The target was a fibronectin type III domain-containing protein from Micrococcales.

Target sequence: MTTHTPRTVTSVLAEVGTDSVTITWGLGEPVDVGDVEFFGYGIYYYDPTGNGGKRLGVRFGDAITAWVFDNASATQANYEASSVTATKDAVTVHFHDASLGLDAVGTIAAYAHVNGHDTQAELPVTLLH

Starting nanobody, numbered sequentially along the chain: QLQLVETGGGLVKPGGSLRLSCVVSGFTVSEYAMAWVRQAPGKELEWVSSIDQRRGFTYYEDSVKGRFTISTDNAKNTLYLQMSSLKPEDTAVYYCARDASGGGFGLDGLYHWGQGTQVTVSS

Structure prediction before any mutation:
């Protein structure tokens, strides 16, 4: 049973480094949505041609999992829990594998969900290179 | 009560076509990412295709790109998989599923599965 609770997202920051990326979802108030099995925060993006791209995020359930899904290959990589820092004020994920294509993106947006149903969608993402 | 019911499987010759249907009750297909997965005899589950209407995405596993098309009919709350140019390696039980992870199209986030429908491609 997780001790974390779903919260509203107030900001999303992607810090794009040479060989790593750090994503921070700033959090606000708790979300009361009944029974919670999973919840999480994500971003999705396309490449500049409007194709490919990736999804990434963090899922809270029986365990905390950071994940990256590659749209073109339809494969997912999971990251160790040590890559996630979760507090009431923010969830931060550090990805060690290069820029994840975030150095050149077309459409990008963030979301929050409970049990796969979006509680917030089409949230802006601030990219810092 | 959530329910997903797959139909439309059967026996077909290589090069043939089938359309699978997944009739959903208990939730609205347009509000979730939805997926088709399959399991060939003696093999692990394999993700085939997904649709996320909320974000405007459709995705296909490489071996089915150009041959399979995922779609929905929201008025009927139904998910489809149109399969064409079928090959013997497409033989499997096909399941529809809801993605309860809220992202990351992969098996570990799939939740609420149908009972499956058998597709057999054989000459």
């Amino acid at each position: 049973m997780t001790t974390h609770t779903p919260r509203t997202v107030t900001s999303v920051l992607a810090e794009v480094g040479t060989d790593s990326v750090t994503i921070t979802w700033g959090l606000g108030e708790p979300v009361d949505v009944g029974d919670v099995e999973f919840f999480g925060y994500g971003i999705y993006y396309y490449d500049p041609t409007g194709n490919g791209g990736k999804r990434l995020g963090v899922r809270f359930g029986d365990a905390i999992t950071a994940w990256v899904f590659d749209n073109a290959s339809a494969t997912q990589a999971n990251y160790e829990a040590s890559s996630v820092t979760a507090t009431k004020d923010a969830v931060t994920v550090h990805f060690h594998d290069a820029s994840l294509g975030l150095d050149a993106v077309g459409t990008i947006a963030a979301y929050a969900h409970v049990n796969g149903h979006d509680t917030q969608a089409e949230l802006p993402v601030t990219l810092l290179h | 009560q959530l329910q997903l019911v797959e139909t439309g499987g059967g026996l077909v010759k290589p090069g043939g076509s089938l359309r699978l249907s997944c009739v959903v009750s208990g939730f609205t297909v347009s509000e979730y990412a939805m997926a088709w997965v399959r399991q060939a005899p003696g093999k692990e589950l394999e993700w085939v295709s997904s649709i996320d209407q909320r974000r405007g995405f459709t995705y296909y596993e490489d071996s089915v790109k150009g041959r399979f098309t995922i779609s929905t009919d929201n008025a009927k709350n139904t998910l489809y998989l149109q399969m064409s140019s079928l090959k013997p390696e497409d033989t499997a039980v096909y399941y529809c599923a809801r993605d309860a992870s809220g992202g990351g199209f992969g098996l570990d986030g799939l939740y609420h599965w149908g009972q499956g429908t058998q597709v057999t491609v054989s000459s």

Every structure and every effect on binding described here was computed rather than measured.

## Mutant 1: R55M

The first swap was R55M, in CDR2. The binder's R55 lay against target Y44 and Y111, formed a salt bridge with D118 and hydrogen-bonded through its backbone to Y46. It also sat near a like charge, the target's own R55.

Methionine was predicted to impair binding severely. The mutant had no reliable pose, which suggested that the salt bridge outweighed any repulsion between the arginines.

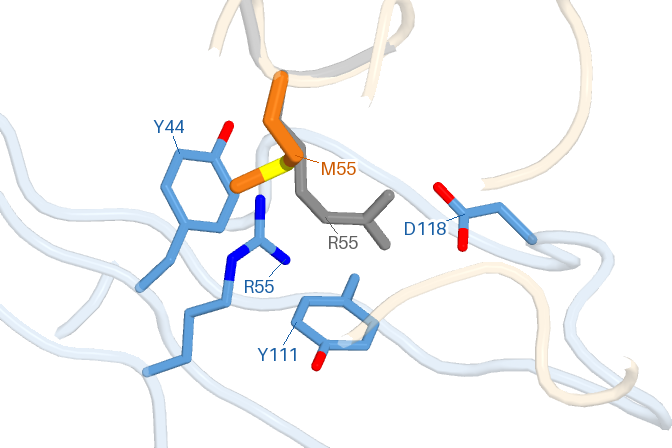
R55M overlaid on the earlier pose, with the old side chain gray, the new one orange, and target Y44, R55, Y111 and D118 blue. These views use one predicted model apiece and draw its polar contacts as dashes; only those that persist from model to model count as bonds in the text.

## Mutant 2: D52S

Nearby in CDR2, D52S replaced an aspartate that formed a salt bridge with target R55. This swap, too, was predicted to impair binding greatly. The nanobody could not be placed with confidence, perhaps because serine gave up both the charge pairing and some support for the loop.

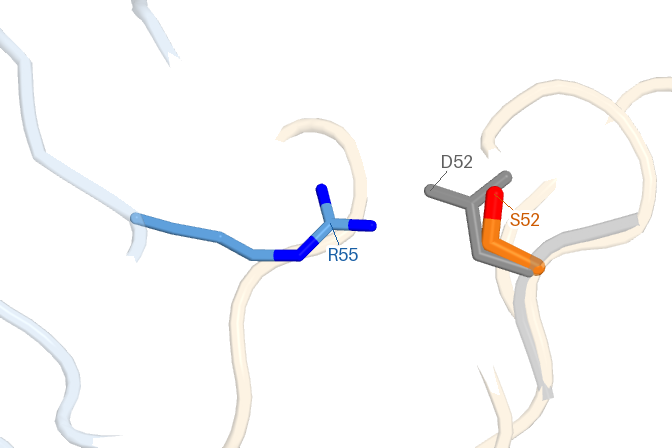
D52S overlaid on the earlier pose, beside target R55.

## Mutant 3: S101Y

Over in CDR3, S101Y enlarged a serine that rested against target R59 and made a backbone hydrogen bond to H113. The prediction was that tyrosine would impair binding. No dependable complex emerged, so crowding by the ring was only a plausible explanation.

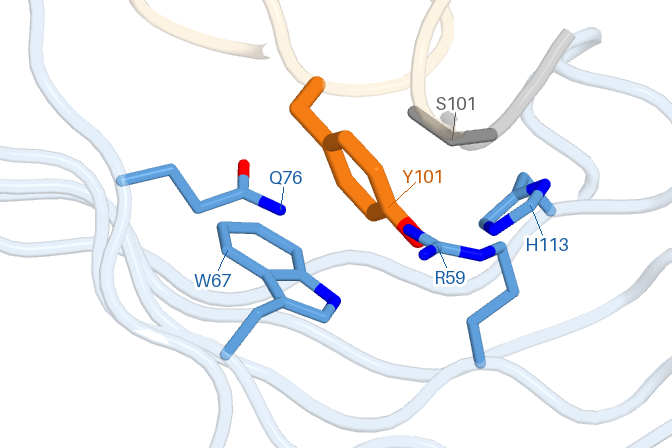
S101Y overlaid on the earlier pose, among target R59, W67, Q76 and H113.

## Mutant 4: R54Y

Back in CDR2 came R54Y. The binder's R54 hydrogen-bonded to the backbone of target G116 and lay against D118, forming a salt bridge with it.

Tyrosine was predicted to impair binding sharply, and the pose became uncertain. A rigid, neutral ring was probably a poor substitute for a flexible, positive side chain beside an aspartate.

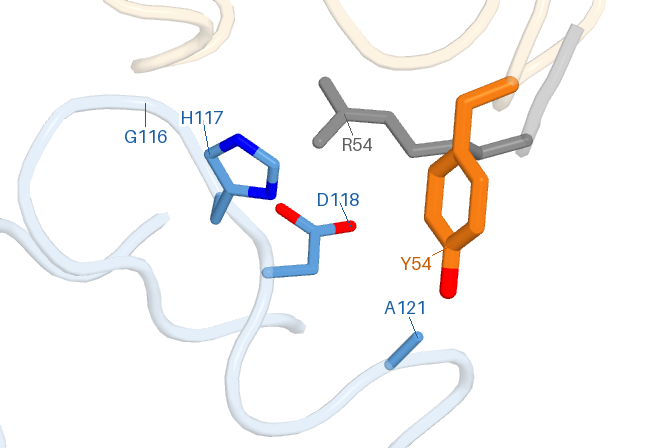
R54Y with target G116, H117, D118 and A121.

## Mutant 5: R54N

R54N put a smaller, polar residue in place of that same arginine, the partner of target G116 and D118. Asparagine was predicted to impair binding as well, though less than tyrosine. Its contacts could not be trusted. An amide can donate hydrogen bonds, but the position seemed to need arginine's charge and reach.

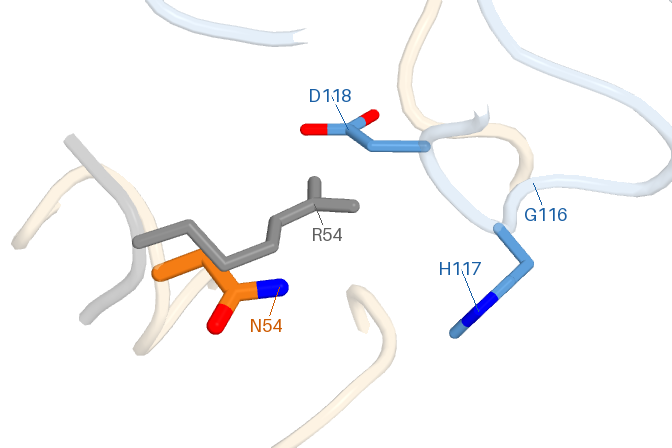
R54N with target G116, H117 and D118.

## Mutant 6: A100G

The CDR3 swap A100G removed a methyl group from a residue that only grazed target F38, H113, N115 and G116. It was predicted to improve binding, and this mutant became the baseline.

G100 made a backbone-to-backbone hydrogen bond with target G116, probably because glycine let the loop settle closer. Elsewhere, binder Y111 gained contact with target N115 but lost its hydrogen bond to E37. Binder D52 also lost its salt bridge to target R55, so that pairing was apparently dispensable here.

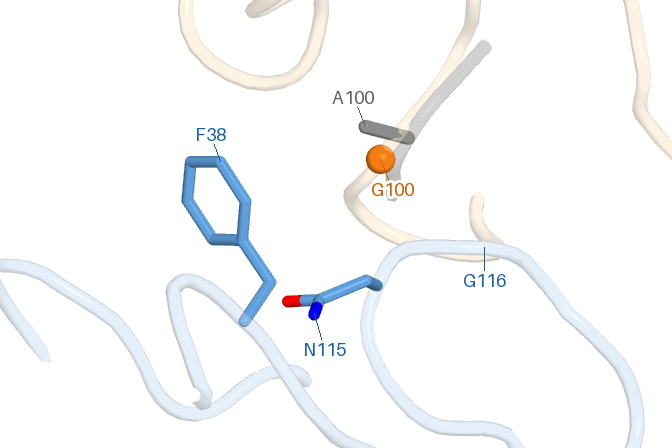
A100G with target F38, N115 and G116.

## Mutant 7: S101M

With G100 in place, S101M offered a long, flexible side chain where serine touched target R59 and bonded through its backbone to H113. Methionine was predicted to impair binding heavily, leaving no convincing pose. Taken with the tyrosine result, this suggested that position 101 had little room for bulk, whether rigid or flexible.

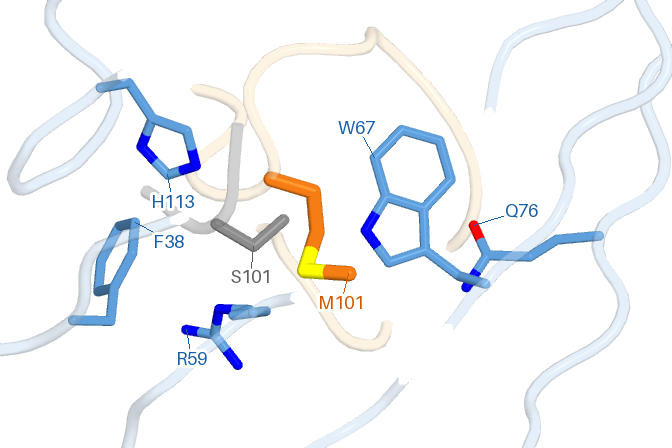
S101M among target F38, R59, W67, Q76 and H113.

## Mutant 8: G102V

One residue along, G102V added a branched side chain to a glycine whose backbone hydrogen-bonded to target Y111. The swap was predicted to impair binding by a wide margin. The complex was poorly defined, but valine may have obstructed the close approach that this bond required.

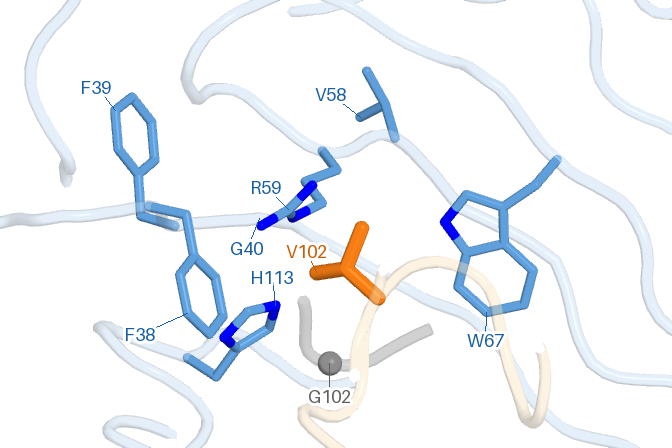
G102V among target F38, F39, G40, V58, R59, W67 and H113.

## Mutant 9: G103I

G103I changed the neighboring CDR3 glycine, which in this baseline made a backbone hydrogen bond to target R55. Isoleucine was predicted to impair binding drastically, and no trustworthy arrangement was found. Branching close to the backbone restricts a loop's shapes, and may have excluded the one that fitted these target strands.

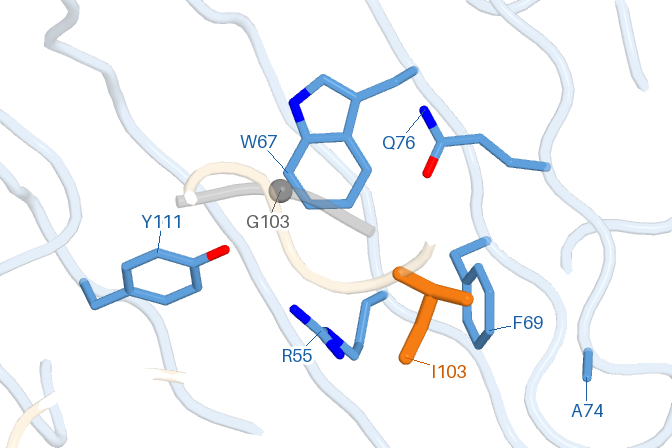
G103I overlaid on the earlier pose, among target R55, W67, F69, A74, Q76 and Y111.

## Mutant 10: D108N

Further along CDR3, D108N kept the shape but removed the charge of an aspartate that now formed a salt bridge with target R59. The amide was predicted to impair binding.

N108 held no consistent contact with the target, and binder S101 slipped away from target R59, although binder D52 regained its bridge to target R55. The likely lesson was that R59 favored a negative partner.

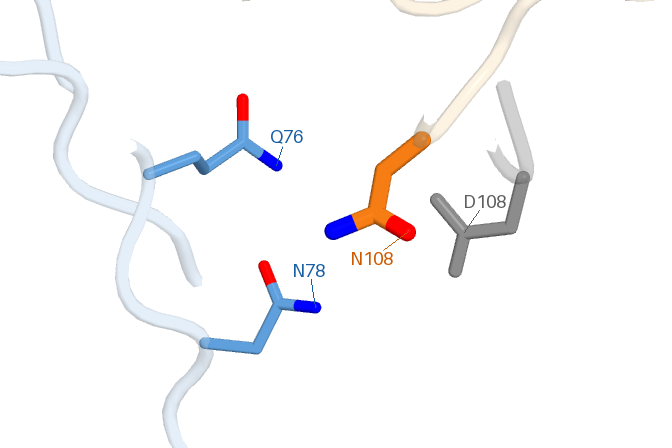
D108N near target Q76 and N78, with the earlier binder overlaid on the new pose.

## Mutant 11: Y111W

Y111W enlarged the binder's CDR3 tyrosine that leaned on target loop residues E37, F38 and N115. The larger ring was predicted to impair binding. Yet tryptophan kept those contacts and added a hydrogen bond to E37, so the contacts did not explain the result.

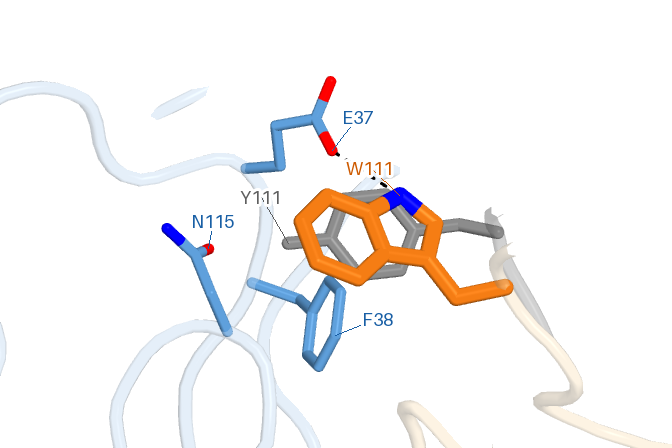
Binder Y111W with target E37, F38 and N115.

## Mutant 12: R55L

R55L returned to the CDR2 arginine that touched target Y44 and Y111, bonded through its backbone to Y46 and paired with D118. Like methionine, leucine was predicted to impair binding greatly, with no secure placement on the target. Either residue can sit against aromatic rings, so hydrophobic contact alone seemed insufficient without the positive charge.

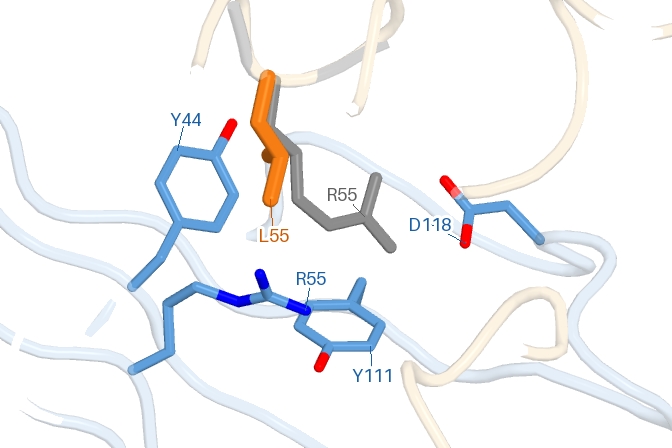
Binder R55L overlaid on the earlier pose, with target Y44, R55, Y111 and D118.

## Mutant 13: G102Q

G102Q brought a flexible, polar side chain to the glycine whose backbone bonded to target Y111. In the prediction, it impaired binding severely and left the pose unresolved. Since valine and glutamine fared alike despite their different chemistry, the position probably depended on glycine's size or backbone freedom.

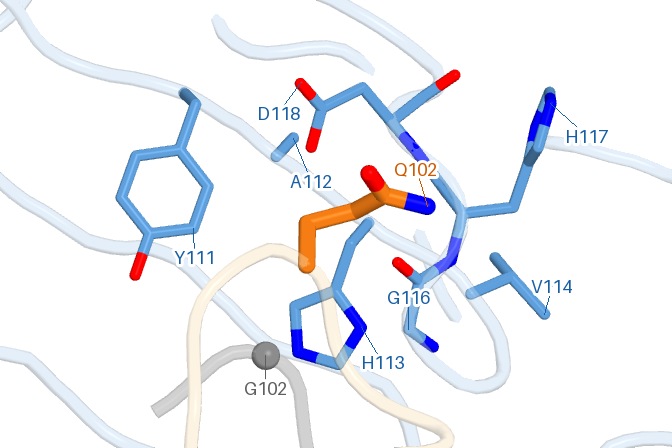
G102Q overlaid on the earlier pose, near target Y111, H113, G116 and D118.

## Mutant 14: G100P

G100P put proline where the binder's backbone hydrogen-bonded to that of target G116. This was predicted to impair binding strongly, and no credible complex resulted. Proline locks the backbone and lacks an amide hydrogen. With glycine also ahead of alanine, a small, pliable residue appeared to suit this spot.

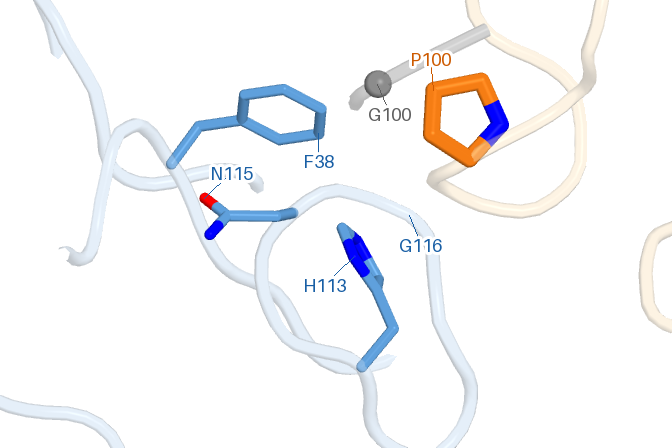
G100P with target F38, H113, N115 and G116.

## Mutant 15: D99S

Next door, D99S changed a CDR3 aspartate that merely brushed target N115 and G116. Serine was predicted to impair binding greatly, and the nanobody's position became doubtful. Such faint contacts could not account for that. D99 may instead have helped hold the loop in shape.

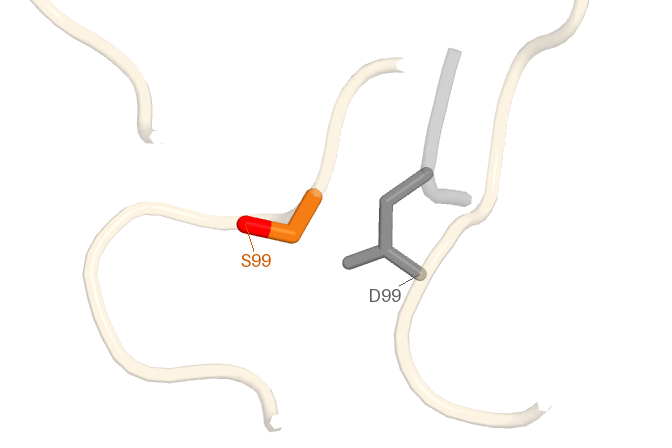
D99S, with no target residue close enough to be drawn.

## Mutant 16: G106D

G106D added a negative charge at a CDR3 glycine that had only a glancing contact with target Q76. Aspartate was predicted to improve binding greatly, and it joined A100G in the baseline.

D106 lay against target R59 and formed a salt bridge with it. Binder D108 gave up its own bridge to that arginine, and binder Y111 lost contact with target F38. Position 106 probably offered a better place from which to meet R59's charge.

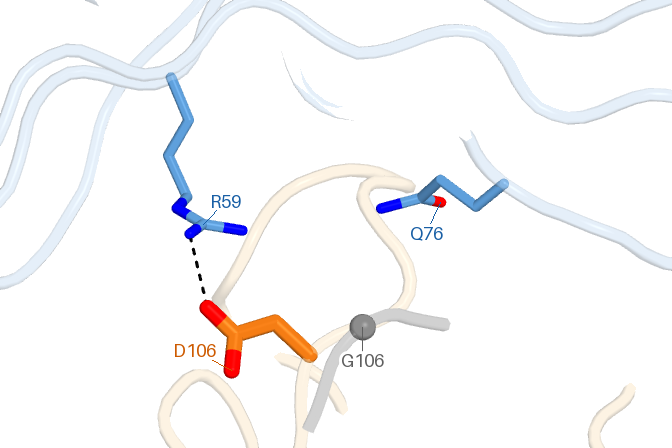
G106D with target R59 and Q76.

## Mutant 17: R54S

On that baseline, R54S shortened the CDR2 arginine that still reached target D118 and the backbone of G116. The swap was predicted to impair binding sharply, with no reliable pose to inspect. Serine, asparagine and tyrosine had all fallen short, which pointed to a need for a long, positive side chain.

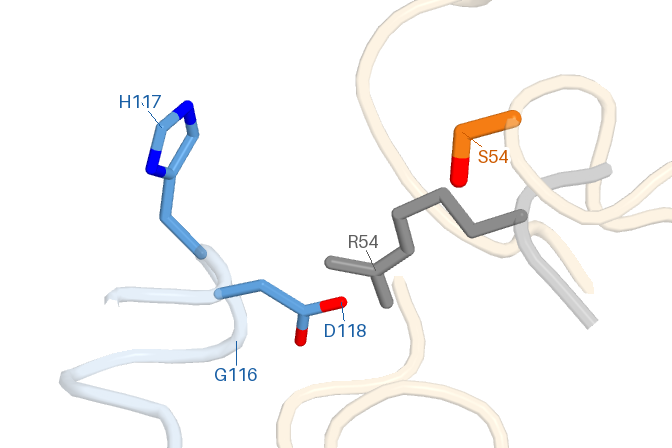
R54S with target G116, H117 and D118.

## Mutant 18: G103F

G103F placed an aromatic ring on a CDR3 glycine that by now only skimmed target W67 and Q76. Phenylalanine was predicted to impair binding severely.

The ring made just marginal contact with target R55, W67, F69 and Q76, while binder D106 lost its close fit against target R59. As with isoleucine, added bulk seemed to disturb the loop for little return.

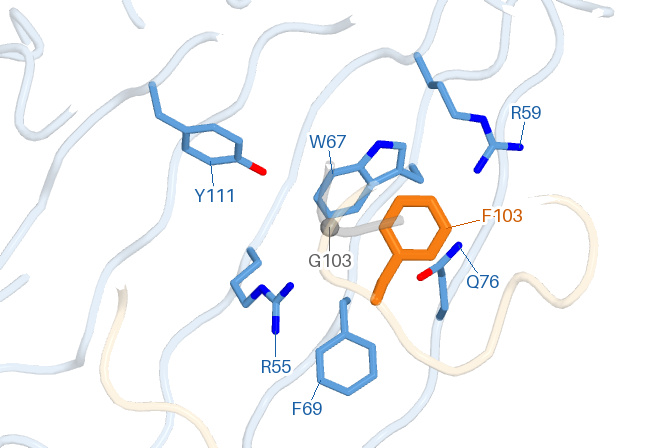
G103F among target R55, R59, W67, F69, Q76 and Y111.

## The resulting design

The best design was mutant 16, which carried A100G and G106D. Together these swaps were predicted to improve binding greatly over the start, and the interface was modelled with confidence.

Final sequence: QLQLVETGGGLVKPGGSLRLSCVVSGFTVSEYAMAWVRQAPGKELEWVSSIDQRRGFTYYEDSVKGRFTISTDNAKNTLYLQMSSLKPEDTAVYYCARDGSGGGFDLDGLYHWGQGTQVTVSS

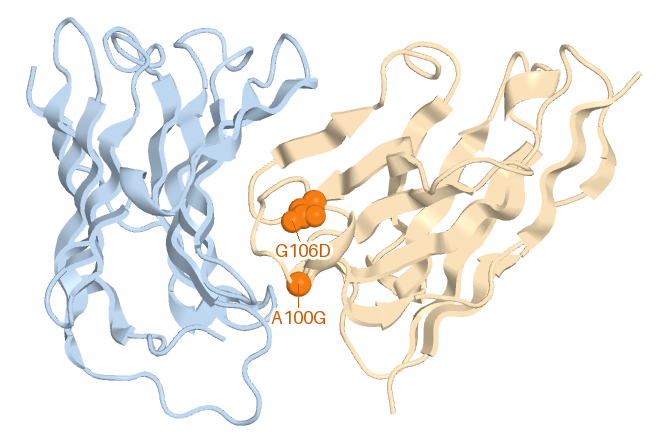
The whole final complex, with the target pale blue, the binder pale orange and the changes A100G and G106D as orange spheres.

So what did this target want from a binder? In CDR2, the predictions favored arginines at 54 and 55, both paired with target D118, with the first also reaching the G116 backbone and the second lying against target Y44 and Y111. In CDR3, they favored a small, flexible stretch of G100, S101, G102 and G103, whose backbone bonded to target G116 and Y111. They also favored an acidic partner for target R59, best supplied by D106.

Aromatic residues filled out the modelled interface. Binder F57, Y59 and F105 gathered around target F69, and binder Y32 met G116 and H117, although no swap tested these. At binder position 111, beside target E37 and N115, tyrosine was preferred to tryptophan.

The predictions argued against neutral replacements for either arginine, proline at 100 and bulky side chains at 101 through 103. They also disfavored trading binder D52 or D99 for serine, even though neither had a prominent target contact in the final complex.